Designing a minibinder against a right-handed beta helix protein

The target is a right-handed beta helix domain-containing protein from Euteleostomi.

Target sequence: MYSGVEISSGSNPKIRRNNIWGGQNGGIFIYSSGLGFIEDNEIYDNAMAGVWIMTDSNPTLRRNKIHDGRDSGIRISNGGRGLLEENDISRNAQAGVLIYDYSHPILRKNKIFEGFAVGIAVINHASATLEGNQIFNNRYRGLFLAFGVNVKMKGTHKDSHIFF

Starting minibinder: MTNEEVTYLFLKSLYENDKRLLKQIKKLAKKEKKTEEDLHFVEKVLSSVKGDIELVSRFLGPDSEMVKELKKIEKEVKKALKEFKKKVAEQ

Folding the sequences together gives this model.
């Protein structure tokens, strides 16, 4: 209940088809070069980020539903990476995906929508490759960039709003 | 909305969530027994608040009201962490 799933120290588990919800905690924490295949999970009603990727970690997140959280859907920080593909990220209180502090993930074919702040934020020397994502109906903006970031956009990103 | 307005609202959402997390810590503080899971939760919240202070400071400056408020939250979380560590050790 308090603890979500934790992945660290280079471990590479498969986490599939779970419901991860807790009201008072985050969903999945990945740190200290953690890896992992996180697929087809529903991650919701968490007080902290649904998934938080930190400290040079590099997981693969595929086809997860990450919604109704009180933080960002996904946070990626402190050199975090990751391949985020075909996830549904919605109705989270902060960003759908918050990418900061020298992180550099790849986001492909995700839906990021109906959020209560921004869709994707890339901040403070982070970079990201965004490919074919659908970013729409987020309260403030679709895409928010600040402080020396590098974002590669490939394919069509419907309803995105870019500003610094 | 202007870029400045969107920025401020986004930063405020970080702050509001840290406030909410502090409230949860205060609820846990009222329990007679503290668990290792309680302690770990407080540690995670401290990490979140520290990170948010750095982000907000870059946008608004270290002397802004929001950074000052976040630093107050950080102090309260640190105090709670100390108390929770002590309680867990005593039990």
């Amino acid at each position: 209940m308090y603890s979500g799933v934790e992945i660290s120290s280079g471990s590479n588990p498969k986490i599939r088809r779970n419901n991860i919800w807790g009201g008072q905690n985050g969903g999945i924490f990945i740190y200290s070069s953690g890896l992992g295949f996180i697929e087809d999970n529903e991650i919701y009603d968490n007080a902290m980020a649904g998934v938080w990727i930190m400290t040079d970690s590099n997981p693969t997140l595929r086809r997860n539903k990450i919604h109704d959280g009180r933080d960002s859907g996904i946070r990626i920080s402190n050199g975090g990476r990751g391949l985020l593909e075909e996830n549904d990220i919605s109705r989270n209180a902060q960003a759908g995906v918050l990418i900061y502090d020298y992180s550099h993930p790849i986001l492909r074919k995700n839906k990021i929508f109906e959020g209560f702040a921004v869709g994707i934020a890339v901040i403070n020397h982070a970079s990201a490759t965004l490919e074919g994502n659908q970013i729409f109906n987020n309260r403030y903006r679709g895409l928010f960039l600040a402080f020396g970031v590098n974002v590669k956009m490939k394919g069509t990103h419907k309803d995105s709003h870019i500003f610094f | 909305m202007t870029n400045e307005e969107v920025t401020y609202l986004f930063l405020k959402s970080l702050y509001e969530n840290d406030k909410r997390l502090l409230k949860q810590i205060k609820k846990l503080a009222k329990k007679e027994k503290k668990t290792e899971e309680d302690l770990h939760f407080v540690e995670k919240v401290l990490s979140s608040v520290k990170g948010d202070i750095e982000l907000v400071s870059r946008f608004l400056g270290p002397d802004s009201e929001m950074v000052k408020e976040l630093k107050k939250i950080e102090k309260e979380v640190k105090k709670a962490l100390k108390e929770f560590k002590k309680k867990v050790a005593e039990q």

All structures and binding effects here are computed by a model, and none is measured.

1. What does S48E, in the binder's second helix, do to the starting design? Prediction: The change is harmful. Binder Ser48 rests against target Trp52. Glutamate keeps that contact, forms a salt bridge with target Arg75 and hydrogen-bonds to target Ser77 and Tyr100. However, the binder shifts and gives up contacts with target Arg141 and Val118, which may outweigh the local gains. The starting design remains the incumbent.

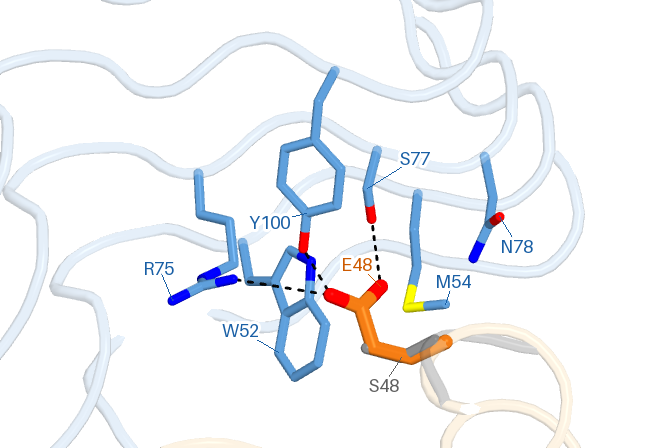
S48E, with the old binder laid onto the new pose, shows the old side chain in gray, the new in orange, and target residues including Trp52, Arg75 and Tyr100 in blue. In every panel, a dashed line is a polar contact in that particular model; some don't hold up in repeat predictions, and the text doesn't count them.

2. How do H40M and K44R, a turn apart on the second helix, fare together? Prediction: The variant comes out ahead and becomes the incumbent. Binder Met40 touches target Glu6 without histidine's hydrogen bond. Binder Arg44 keeps lysine's salt bridge to Glu6 and its contacts with target Phe29 and Met48, and adds a hydrogen bond to target Asn25. Arginine's broad charged tip may suit this polar pair, though neither change is tested alone.

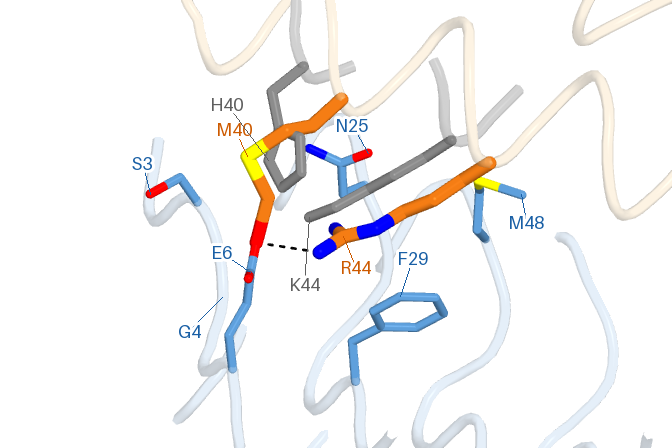
H40M and K44R appear beside target Glu6, Asn25, Phe29 and Met48.

3. What follows from N17K in the first helix and F59W in the second? Prediction: The pair is harmful and is dropped. Binder Asn17 hydrogen-bonds to target Asp71; lysine loses that bond and brings positive charge near target Arg75. Binder Trp59 retains phenylalanine's contacts with target Phe144, Ala146 and Phe147 and adds Ile123. Repulsion is a plausible cause, but the larger ring could also contribute.

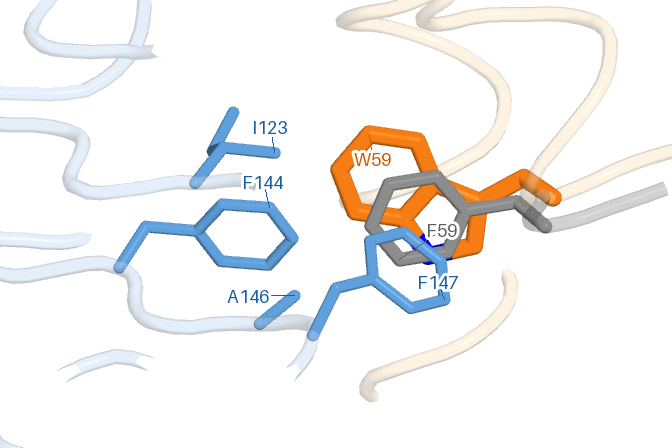
F59W is shown with target Ile123, Phe144, Ala146 and Phe147.

4. What if the first helix takes both S13M and L14A? Prediction: This variant falls far behind the incumbent. Binder Met13 keeps the backbone hydrogen bond to target Gln94 and reaches target Tyr140, but serine's side-chain bond to Gln94 disappears. Binder Leu14 only grazes target Arg75, Gln94 and Leu98, and alanine grazes Gln94 alone. Either the lost bond or the lost bulk could matter.

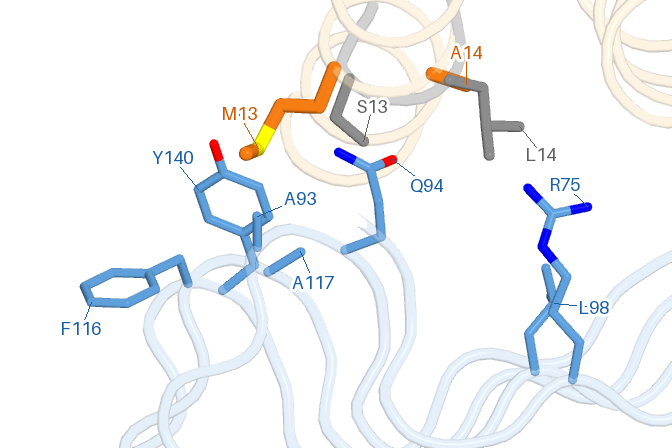
S13M and L14A are drawn near target Arg75, Gln94, Leu98 and Tyr140.

5. How does an aromatic ring do in the second helix, with R44Y? Prediction: It is very harmful, so binder Arg44 stays. Tyrosine still lies against target Phe29 and Met48 and hydrogen-bonds to target Glu6, but the salt bridge and the bond to target Asn25 are gone. A neutral hydroxyl seems a poor substitute for the charged group.

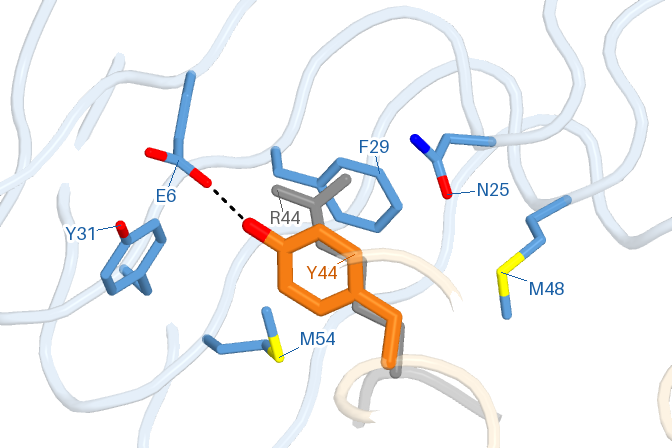
R44Y is seen among target Glu6, Asn25, Phe29 and Met48.

6. And a flexible nonpolar side chain at the same place, R44M? Prediction: It comes out behind the incumbent. Methionine touches target Trp52 and Met54 as well as Phe29 and Met48, yet gives up arginine's polar links to target Glu6 and Asn25. Wider hydrophobic contact apparently cannot repay that loss.

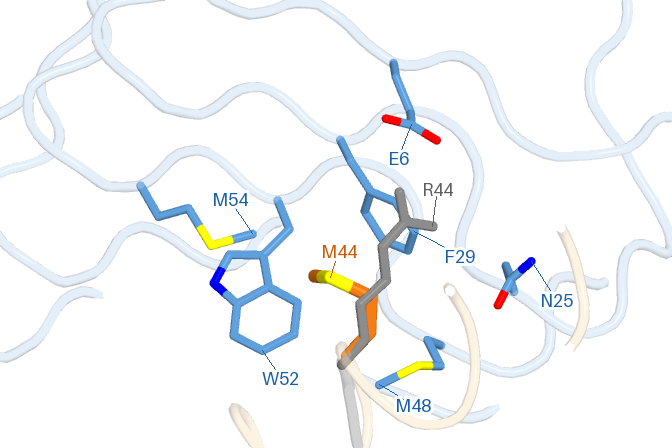
R44M appears with target Glu6, Phe29, Met48, Trp52 and Met54.

7. What does L14A do by itself? Prediction: The change is very harmful and is discarded. Leucine's light contacts with target Arg75, Gln94 and Leu98 give way to no lasting contact. Other packing rearranges, with binder Leu55 leaving target Tyr100. L14A thus suffices for a large loss without S13M. Such faint contacts hardly explain it; perhaps leucine's bulk supports the neighbouring side chains.

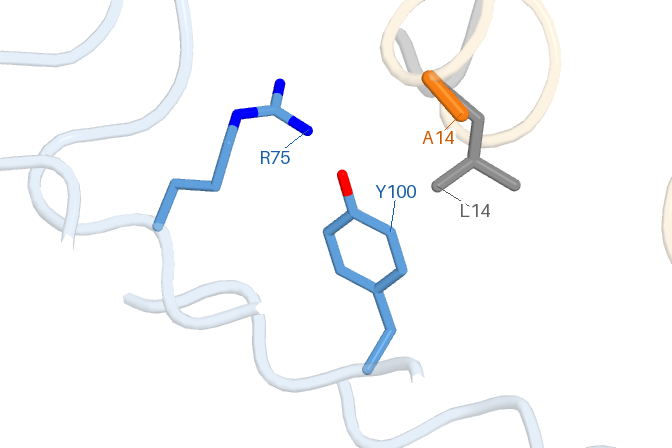
L14A is shown near target Arg75 and Tyr100, with the old binder laid onto the new pose.

8. What happens with N3A, early in the first helix, plus R44I? Prediction: The variant lands far behind, and the incumbent stands. Binder Asn3 normally touches target Phe163, while binder Arg44 pairs with target Glu6. The model cannot place this variant reliably, so its new contacts are unknown. Losing the charge at position 44 fits the earlier results, although N3A may share the blame.

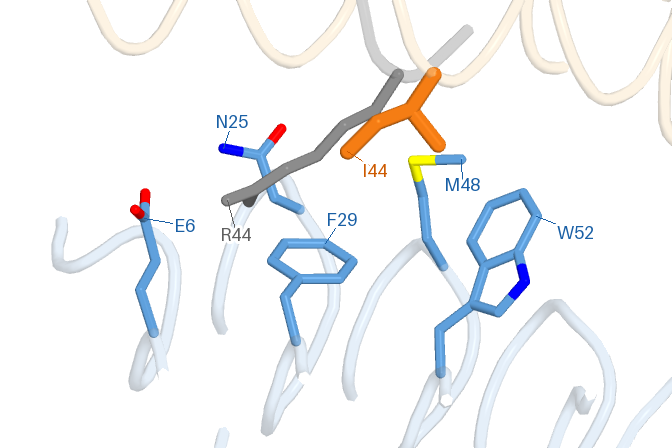
R44I is drawn with target Glu6, Asn25, Phe29, Met48 and Trp52.

9. Where do R20E in the first helix and S47I in the second leave the design? Prediction: Behind the incumbent, so neither is kept. Binder Arg20 hydrogen-bonds to the backbone of target Ala47 and Arg70, despite the latter's like charge; glutamate holds no stable contact. Binder Ile47 settles against target Trp52, which serine only brushes. The lost backbone bonds are a likely cost, but the two changes are not separated.

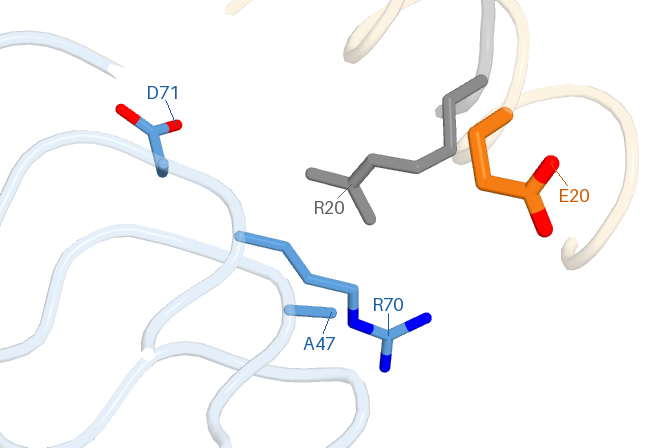
R20E appears beside target Ala47, Arg70 and Asp71.

10. How does the first helix respond to N3D with L14F? Prediction: The pair is helpful, and both enter the incumbent. Binder Asp3 stays on target Phe163 and adds a salt bridge to target Arg141 and a hydrogen bond to target His161. Binder Phe14 presses against target Gln94 and Leu98, which leucine only skims. Binder Phe10 also gains target Ala95, Ala117 and Ala121, although binder Ser13 loses its backbone bond to Gln94. Charge pairing and fuller packing may both contribute.

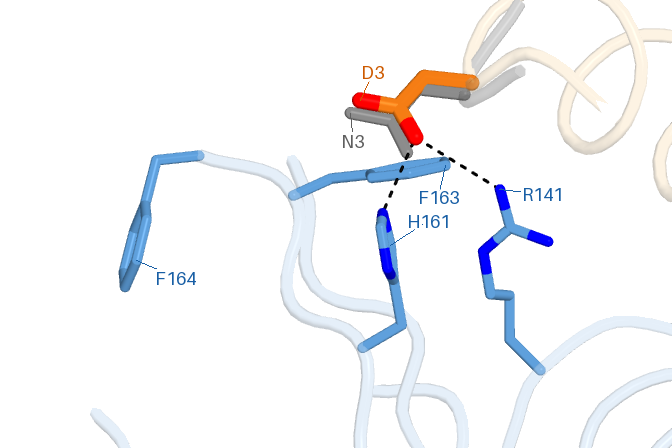
N3D is shown with target Arg141, His161, Phe163 and Phe164.

11. What about D38T and S48W, both on the second helix? Prediction: Together they are harmful, and the incumbent is unchanged. Binder Thr38 meets target Tyr2, whereas aspartate just brushes target Gln24. Binder Trp48 extends beyond serine's partner, target Trp52, to target Met48, Ala49, Asp71 and Arg75. Meanwhile binder Phe41 loses target Met48, and binder Arg20 its bond to target Ala47. As with S48E, a larger side chain may unsettle other contacts, though D38T cannot be cleared.

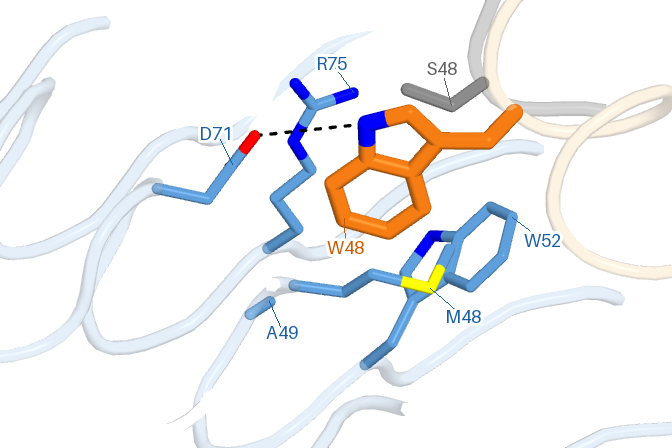
S48W is seen among target Met48, Ala49, Trp52, Asp71 and Arg75.

12. What is the effect of S47L alone, on the second helix? Prediction: It comes out ahead and is carried forward. Like serine, leucine makes only glancing contact with target Trp52. Binder Arg44, a turn away, now also leans on target Asn25. The contacts do not really explain the gain; leucine's greater tendency to form helices is one possibility.

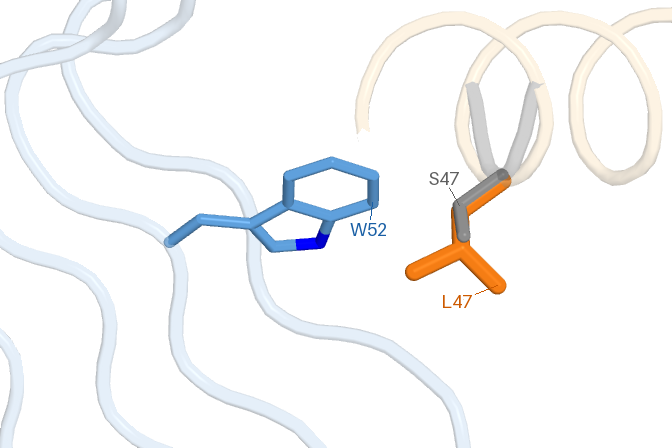
S47L is drawn next to target Trp52.

13. What comes of a polar side chain in the second helix, M40Q? Prediction: The change is harmless, leaving the variant about level with the incumbent, which keeps Met40. Glutamine replaces methionine's packing against target Glu6 with a hydrogen bond to it. This position appears to accept either kind of contact.

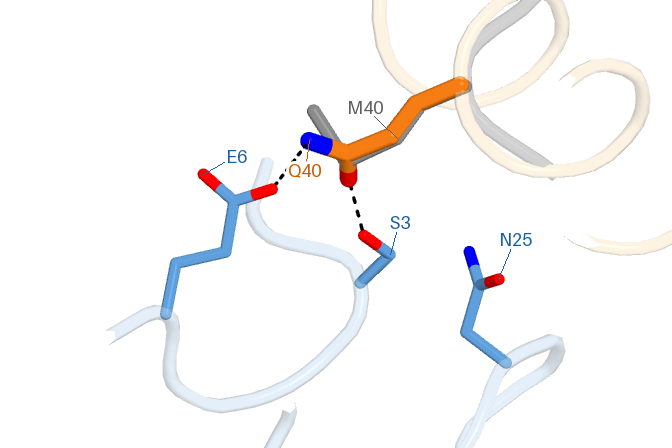
M40Q appears with target Ser3, Glu6 and Asn25.

14. What do two lysines in the first helix, D3K and F10K, bring? Prediction: They are very harmful and are not kept. No dependable arrangement of the complex emerges, so only the old contacts offer clues. Binder Asp3 pairs with target Arg141, which lysine would probably repel. Binder Phe10 covers target Ala95, Ala117, Val118, Ala121 and Phe144, a nonpolar patch where burying a charge should be costly. Either change could be responsible.

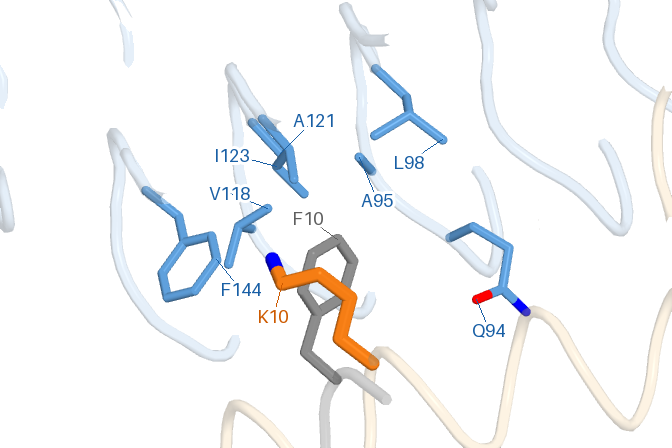
F10K is shown with target Ala95, Val118, Ala121 and Phe144.

15. How do L9I and R20E, both on the first helix, compare with the incumbent? Prediction: The variant comes out behind and is set aside. Binder Ile9 touches target Tyr140, as leucine does. Binder Glu20 forms a salt bridge with target Arg70, but arginine's bonds to the target backbone vanish, as does the bond from binder Asn17 to target Asp71. Both variants carrying R20E trail, suggesting that those backbone bonds outweigh charge matching, although R20E is never tested alone.

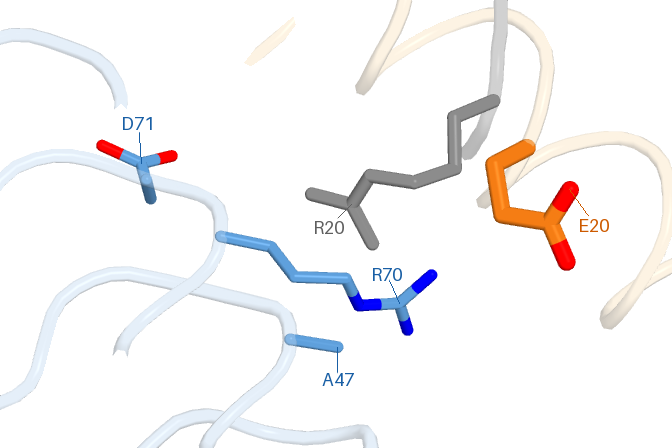
R20E is drawn near target Ala47, Arg70 and Asp71.

The best design overall is variant 12, which carries N3D, L14F, H40M, K44R and S47L. It comes out far ahead of the start in the prediction, with a confidently modelled interface.

Final sequence: MTDEEVTYLFLKSFYENDKRLLKQIKKLAKKEKKTEEDLMFVERVLLSVKGDIELVSRFLGPDSEMVKELKKIEKEVKKALKEFKKKVAEQ

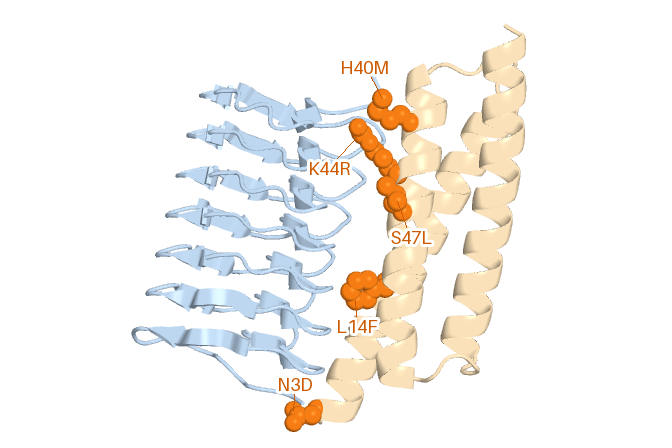
The whole final complex shows the target in pale blue, the binder in pale orange, and the side chains that differ from the start as orange spheres.

What, then, does this target want from a binder? On the first helix, the predictions favor large nonpolar side chains: binder Phe10 over the patch around target Val118 and Phe144, and binder Phe14 against target Gln94 and Leu98. On evidence from paired changes, they also favor an acid at binder position 3, facing target Arg141, and arginine at position 20, reaching the target backbone.

On the second helix, they favor a long, positively charged side chain at position 44, lying across target Phe29 and Met48 to reach Glu6. Leucine suits binder position 47, a small serine suits 48, and methionine or glutamine serves at 40. The modelled interface also includes a salt bridge from binder Asp52 to target Arg75, and binder Leu55 and Phe59 against target Ile123, though no variant isolates their roles.

The predictions argue against removing the charge at binder position 44, shrinking 14 or enlarging 48, and less directly against lysine at 3, 10 or 17 and glutamate at 20. A new contact has to be weighed against whatever it displaces elsewhere.